# Side-chain swaps in a nanobody against acetyltransferase YpeA

YpeA is a bacterial acetyltransferase. The site considered here combines a helical surface, rich in small and nonpolar side chains, with neighboring loops that carry several aspartates.

Target sequence: MKIRPFQPADEAGVIALWQACGLTRPWNDPHRDIQRKLGEQPELFLVATGADGALLGSAMVGFDGHRGWVYYLAVSPDHRRMAIGRALMHEAERLLTERGCPKINLLVRSSNAEVVAFYRRLGYTQDDVISLGRRLIHDT

Starting nanobody sequence: QLQLVESGGGLVQAGGSLRLSCTASGSIVVMGWFRQGPGKEREFVAYIFPESGIIYYADSVKGRFTISRDNAKNTLYLQMNSLKSEDTAVYYCAAISPRRIGFMVWGKGTRVTVSS

Predicted structure:
């Protein structure tokens, strides 16, 4: 397994992976999300590949000058999810640490106990905050 | 196993047209065309998600290339119009089967050469 930056040729496979993981939503165009990320720290948009070149996972990582963020953590349902997910998060942590990032934030639906348990095994803890959002650009 | 068979490549003058086809032997989550020019990395050209009908094009080919699909024949077409010398490449059909999400199956490729 190799973790490397996303390349444009990966896009169709990455979007297919996101759909299979239930990460795409009607109000977000995944192609536009990728285009925006390619303009902003594209070296932090990660893919995991197998020895045969298969796409095993993705992680969209960013540093906003205060905190690191991880979005689109996706792992192929056909592979060992824990090991691939752990490897992607470890690489995200390494890359963000190199940039002087002191903390990673991420959002998980509160009903997704399996994903919460995964991050807790990696040492992530729940913050006492409320997440608020407002749509600025409509993709659809 | 998913198999892909391309055809339609050849030599064409700048400003000309070609149509590529690719037939798949099984079920598809996503199917598309990619190309690799001399000394360049492989890049996507256009792809379609058959279930939703959503199509994406590379910026370099928008307005010149059109992707379409014959579901009955499980065949993908790429109509290439207003060809330029920079379109010279080996064109690959590629697809992902629902049986192995994350594994892109590639055709052998078909060469397109655009002469000036």
């Amino acid at each position: 397994m190799k973790i490397r930056p996303f390349q444009p040729a990966d896009e169709a496979g990455v979007i297919a992976l996101w759909q299979a993981c239930g990460l795409t939503r009607p109000w977000n165009d995944p192609h536009r999300d990728i285009q925006r990320k390619l303009g902003e720290q594209p070296e932090l948009f990660l893919v995991a590949t197998g020895a045969d070149g298969a796409l095993l996972g993705s992680a969209m990582v960013g540093f906003d000058g205060h905190r690191g963020w991880v979005y689109y953590l996706a792992v192929s349902p056909d592979h060992r999810r824990m090991a691939i997910g752990r490897a992607l998060m470890h690489e995200a942590e390494r890359l963000l640490t190199e940039r002087g990032c002191p903390k990673i934030n991420l959002l998980v639906r509160s009903s997704n106990a399996e994903v919460v348990a995964f991050y807790r095994r990696l040492g992530y803890t729940q913050d006492d905050v409320i997440s608020l959002g407002r749509r600025l650009i409509h993709d659809t | 196993q998913l198999q892909l068979v391309e055809s339609g490549g050849g030599l064409v003058q700048a400003g000309g047209s070609l149509r590529l086809s690719c037939t798949a032997s099984g079920s598809i989550v996503v199917m598309g065309w990619f190309r690799q020019g001399p000394g360049k990395e492989r890049e996507f050209v256009a792809y379609i998600f058959p279930e939703s009908g959503i199509i994406y094009y590379a910026d370099s080919v928008k307005g010149r290339f059109t992707i379409s699909r014959d579901n009955a024949k499980n065949t993908l077409y790429l109509q290439m119009n207003s060809l330029k010398s920079e379109d010279t490449a080996v064109y690959y059909c590629a697809a992902i089967s629902p049986r192995r999400i994350g594994f892109m199956v590639w055709g052998k490729g078909t060469r397109v050469t655009v002469s000036s």

The target's helical surface includes A9, E11, A12, I15, A16, L17, Q19 and A20, with H31 nearby. Its loops supply D29, D52, A54, L55, S76 and D78. Numbering is sequential along each chain and follows no antibody scheme.

Every complex described here is a model, and every binding outcome is a prediction rather than a measurement. Each round applies its swaps to the nanobody of the best design so far.

## 1. Positions 30 and 96

Swapping V to Y at position 30 and I to L at position 96 is computed to be strongly unfavorable. Binder V30 grazes target A12 and A16, while binder I96 grazes target G13 and A16. The variant cannot be placed reliably. Tyrosine may be too large so near the helix, but neither swap is tested alone.

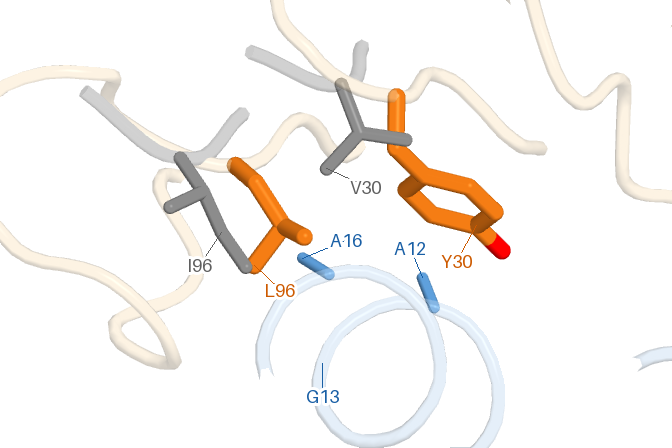
V to Y at position 30 and I to L at position 96, with old side chains gray, new ones orange, and target A12, G13 and A16 blue. Here and below, any dashes link polar atoms that lie close in one sampled model; only those that persist from model to model count as bonds in the text.

## 2. Position 101

For I to E at position 101, the predicted effect is strongly negative. The isoleucine rests against target L17 and A20, and its backbone hydrogen-bonds to target D78. Glutamate yields no dependable complex, plausibly because burying a charge against a nonpolar patch, close to an aspartate, is costly.

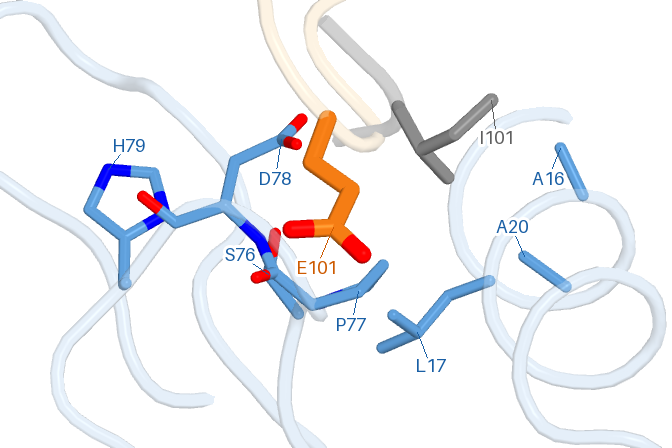
I to E at position 101, overlaid on the earlier pose, near target L17, A20 and D78.

## 3. Position 102

Changing G to Y at position 102 is computed to be highly unfavorable. The glycine forms a backbone-to-backbone hydrogen bond with target L55, whereas the variant's placement is uncertain. Such a close approach of two backbones probably leaves little room for a ring.

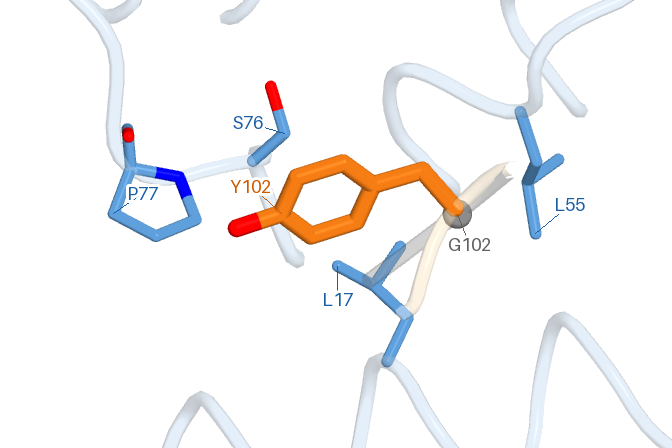
G to Y at position 102, beside target L17 and L55.

## 4. Positions 47 and 56

Together, Y to W at position 47 and Y to L at position 56 have a large negative predicted effect. Binder Y47 hydrogen-bonds to target E11 and lies against E11 and A12. Binder Y56 hydrogen-bonds to target D29 and lies against D29 and H31. No trustworthy complex emerges, perhaps because both hydroxyls that pair with these acids are gone.

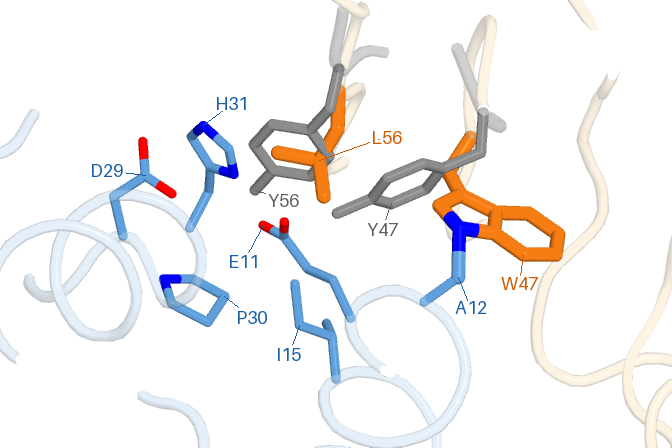
Y to W at position 47 and Y to L at position 56, near target E11, D29 and H31.

## 5. Position 103

The swap of F to H at position 103 is computed to be favorable, and it is carried forward. Phenylalanine presses against target D52 and A54, while histidine only brushes them. Binder R100 also loses its salt bridge to target D52. A smaller, polar ring may suit this acidic loop, but the contacts do not explain the gain.

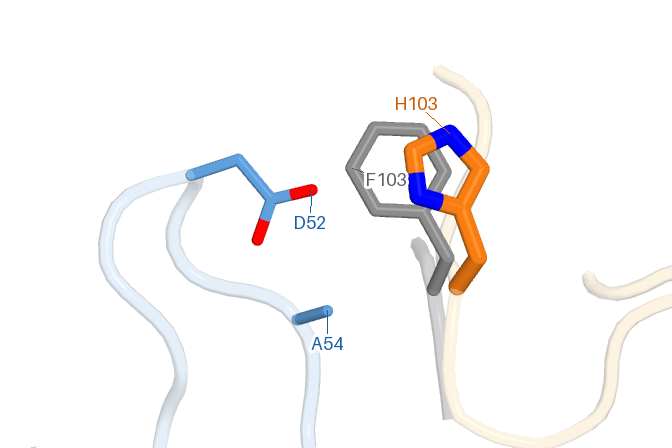
F to H at position 103, beside target D52 and A54.

## 6. Position 47

With Y to L at position 47, the predicted effect is sharply negative. Tyrosine covers target E11 and A12 and hydrogen-bonds to E11, while the leucine variant has no clear binding arrangement. This single swap suggests that nonpolar bulk is not enough, though it cannot separate the ring's role from the hydroxyl's.

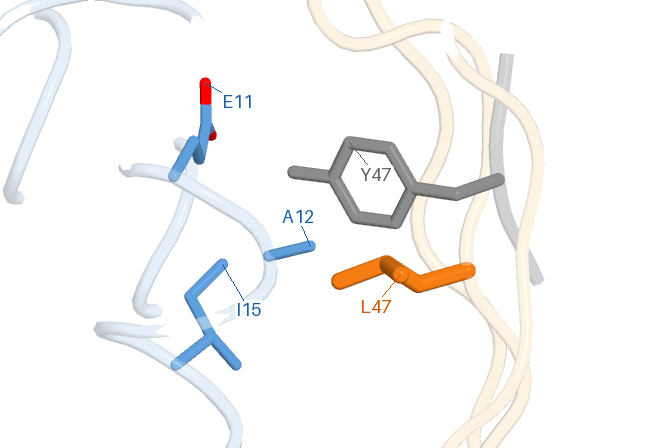
Y to L at position 47, near target E11, A12 and I15.

## 7. Positions 56 and 100

Combining Y to W at position 56 with R to K at position 100 is computed to be unfavorable. Tryptophan still leans on target H31 but lacks tyrosine's hydrogen bond to target D29. Lysine gives up arginine's faint contact with target D78. Elsewhere, binder F49 gains packing against target A12, while binder I101 loses a backbone hydrogen bond to target S76. The lost bonds may outweigh the added packing.

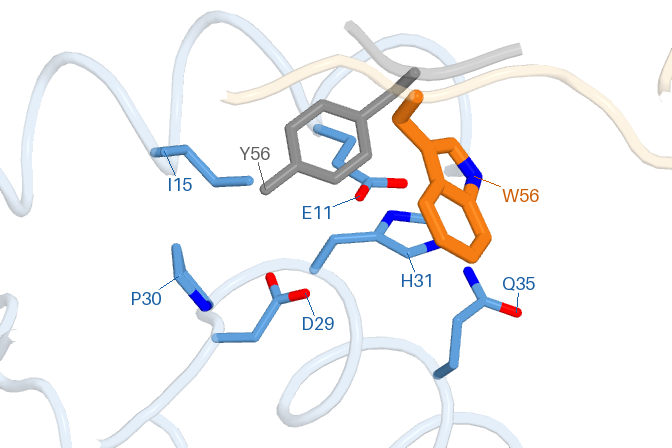
Y to W at position 56, near target D29 and H31.

## 8. Position 29

Going from V to A at position 29 has a strongly negative predicted effect. Valine sits against target A16, whereas alanine makes no lasting contact. The backbone hydrogen bond from binder I101 to target D78 also disappears, which suggests that this small nonpolar contact helps seat other parts of the nanobody.

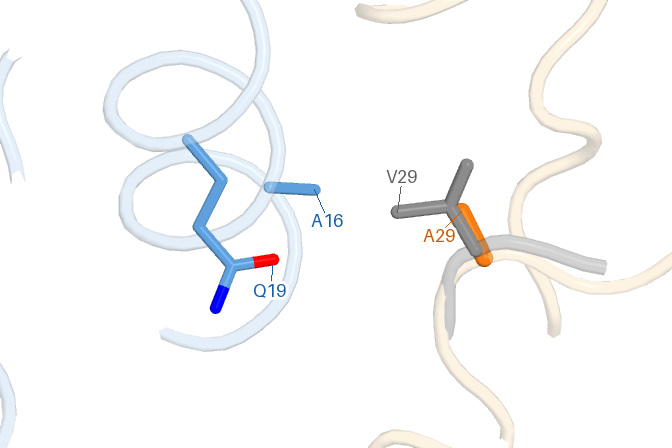
V to A at position 29, beside target A16 and Q19.

## 9. Positions 56 and 100

Pairing Y to F at position 56 with R to K at position 100 is computed to be very unfavorable. Phenylalanine lacks the hydroxyl that reaches target D29, and the variant cannot be positioned with confidence. Round 7 shares K100 and suffers less, so a purely nonpolar ring appears to suit position 56 less than tryptophan does.

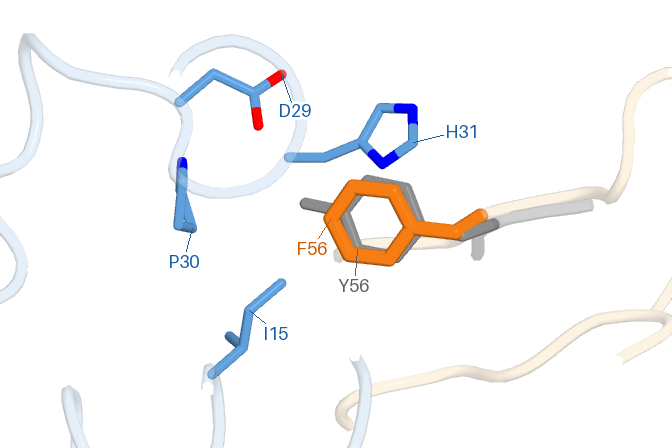
Y to F at position 56, near target D29 and H31.

## 10. Positions 96 and 102

The predicted effect of I to W at position 96 and G to M at position 102 is strongly negative. Binder I96 skims target G13 and A16, and binder G102 bonds to the backbone of target L55. The variant finds no convincing fit. Both swaps add bulk, so crowding at either spot could be responsible.

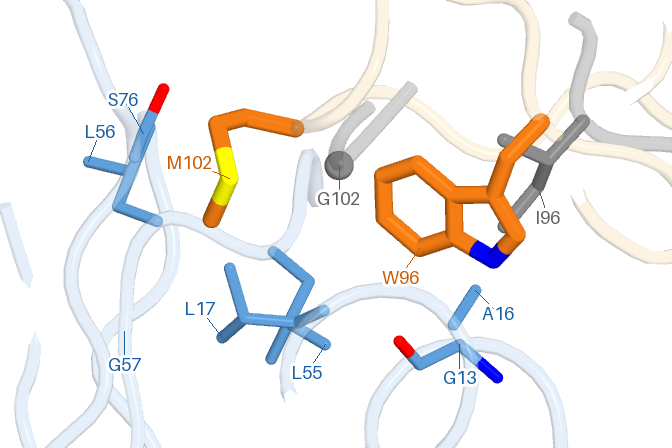
I to W at position 96 and G to M at position 102, near target G13, A16 and L55.

## 11. Positions 49 and 96

Swapping F to Q at position 49 and I to F at position 96 is computed to be highly unfavorable. Binder F49 spans target I15, A16 and Q19, a surface that a polar glutamine would probably cover poorly. A ring at position 96 might also crowd the helix. The modelled complex is too uncertain to distinguish these explanations.

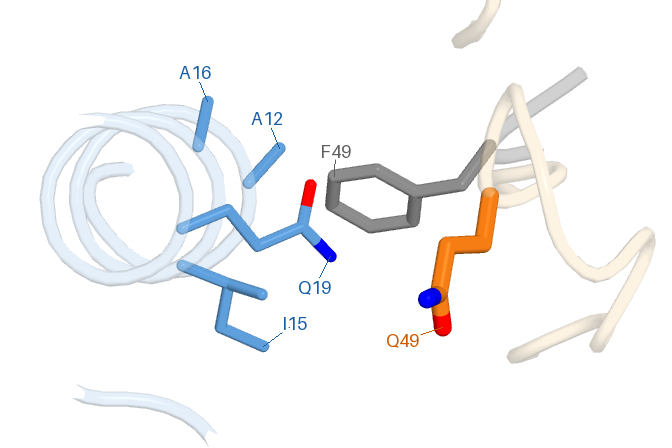
F to Q at position 49, overlaid on the earlier pose, near target I15, A16 and Q19.

## 12. Positions 29 and 30

Changing V to P at both positions 29 and 30 has a large negative predicted effect. The valines meet the target around A16, V29 firmly and V30 lightly, and no reliable arrangement is found without them. Proline restricts the backbone and removes its amide hydrogen, so two in succession may distort this loop.

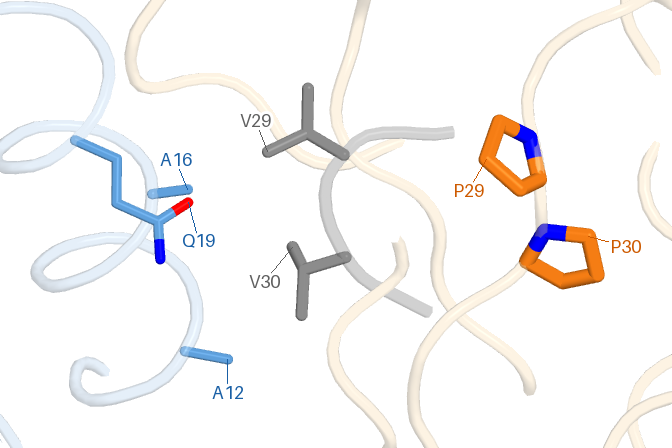
V to P at positions 29 and 30, overlaid on the earlier pose, near target A12, A16 and Q19.

## 13. Positions 99 and 100

The combination of R to D at position 99 and R to N at position 100 is computed to be strongly unfavorable. Both arginines only graze target D78, and neither replacement holds a contact. Such small losses hardly explain the result. Charge may matter more, since two positive groups vanish and a negative one appears near an acidic loop.

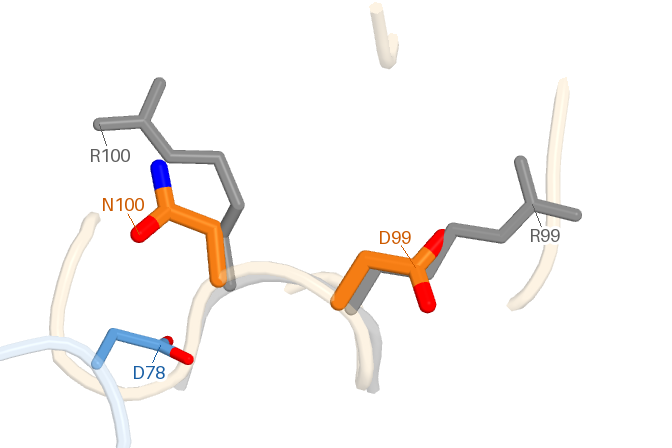
R to D at position 99 and R to N at position 100, with target D78.

## 14. Positions 56 and 100

For Y to Q at position 56 with R to K at position 100, the predicted effect is positive, and both swaps join H103 in the best design so far. Glutamine keeps the packing against target H31 and hydrogen-bonds to it, replacing tyrosine's bond to target D29. Lysine loses the light touch on target D78. Because rounds 7 and 9 also carry K100, glutamine ranks above tryptophan and phenylalanine here, perhaps thanks to its flexible, hydrogen-bonding side chain.

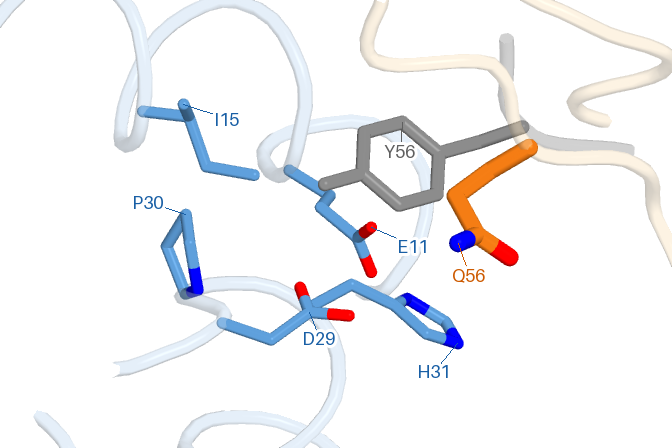
Y to Q at position 56, near target D29 and H31.

## 15. Positions 56 and 102

Swapping Q to H at position 56 and G to L at position 102 is computed to be very unfavorable. The outgoing residues hydrogen-bond to target H31 and L55, respectively, and the variant has no well-defined placement. Round 3 makes the loss of glycine a likely cause, although histidine may contribute.

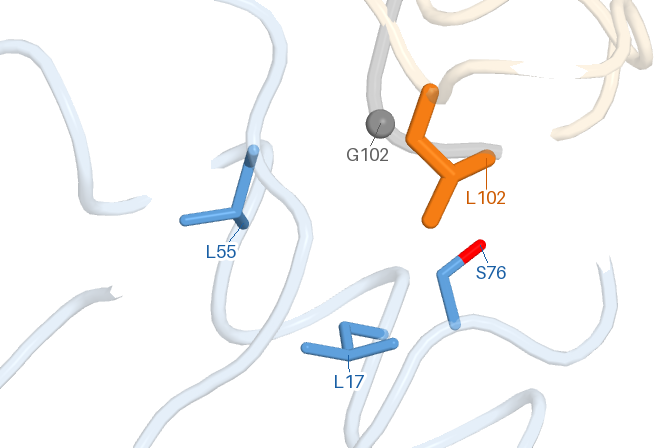
G to L at position 102, near target L17, L55 and S76.

## 16. Positions 54 and 100

Together, I to K at position 54 and K to R at position 100 have a positive predicted effect, and both are kept. Binder I54 brushes target Q19 and P30, whereas K54 brushes target D29. The restored R100 regains slight contact with target D78. Both positive side chains lie near aspartates, so electrostatic attraction is a reasonable inference, but neither swap can be credited alone.

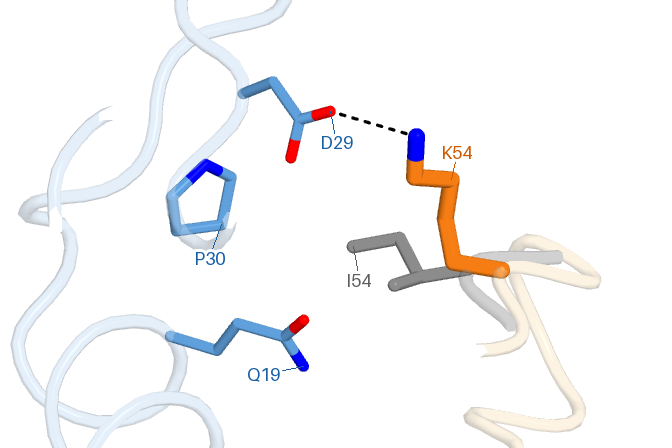
I to K at position 54, near target Q19, D29 and P30.

## 17. Positions 30 and 101

Changing V to M at position 30 and I to N at position 101 is computed to be strongly unfavorable. Binder V30 skims target A12 and A16. Binder I101 nestles against target L17 and A20 while its backbone bonds to S76 and D78. The variant gives no credible complex. As in round 2, a polar residue may suit position 101 poorly, though methionine's length could also interfere.

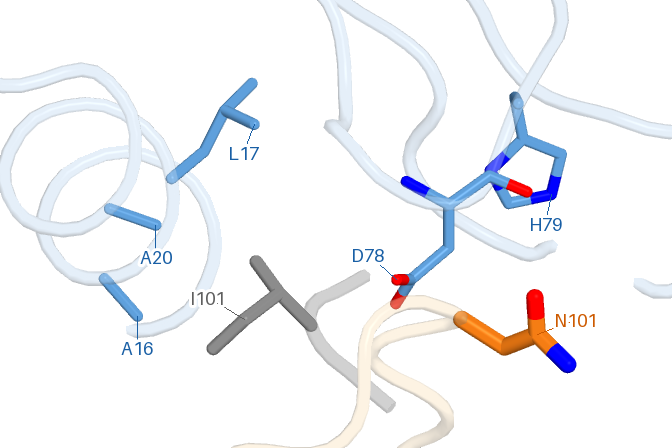
I to N at position 101, overlaid on the earlier pose, near target L17, A20 and D78.

## 18. Positions 50 and 56

The predicted effect of P to I at position 50 and Q to Y at position 56 is strongly negative. Neither residue at position 50 holds a target contact, and tyrosine moves the hydrogen bond from target H31 back to D29. Binder V29 loses its packing against target A16, and binder I101 loses its backbone bond to target S76. Since earlier designs accommodate Y56, removing proline may be disturbing the nanobody's shape.

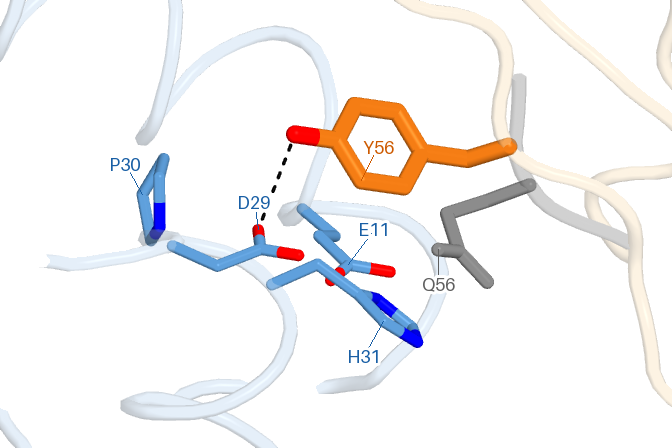
Q to Y at position 56, near target D29 and H31.

## What the predictions favor

The overall best design comes from round 16. It carries I to K at position 54, Y to Q at position 56 and F to H at position 103. It is computed to be far more favorable than the start, with a confidently modelled interface.

Final sequence: QLQLVESGGGLVQAGGSLRLSCTASGSIVVMGWFRQGPGKEREFVAYIFPESGKIQYADSVKGRFTISRDNAKNTLYLQMNSLKSEDTAVYYCAAISPRRIGHMVWGKGTRVTVSS

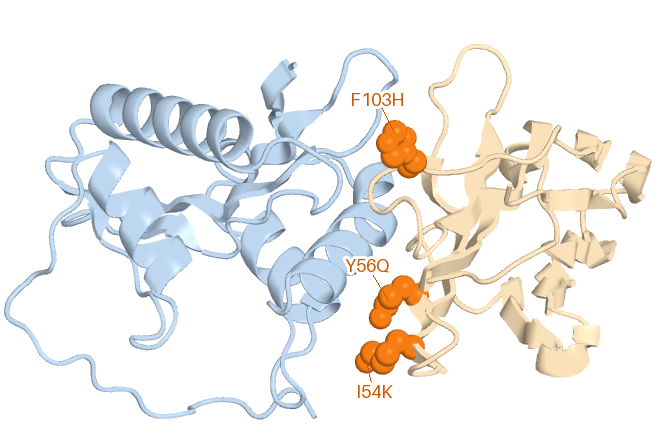
The final complex, with the target pale blue, the binder pale orange and side chains that differ from the start as orange spheres.

Along the target's helical surface, the predictions favor nonpolar and aromatic side chains: binder V29 against target A16, F34 against A9, F49 across I15, A16 and Q19, and I101 against L17 and A20. Binder Y47 adds a ring over target A12 and a hydrogen bond to E11.

Around that core, they favor a polar binder Q56 bonding to target H31, and binder H103, which rests on target A54 in the final model. The backbone matters too, with binder I101 bonding to target S76 and D78, and binder G102 to target L55. Positive residues at binder positions 54, 99 and 100 appear to suit the acidic loops, though that evidence comes from paired swaps.

The predictions disfavor shrinking V29, putting leucine at position 47, making position 101 polar or charged, and adding bulk at position 102. Less directly, they argue against larger residues at positions 30 and 96, purely nonpolar ones at 56, negative charge at 99, adding prolines at 29 and 30, and removing the proline at 50.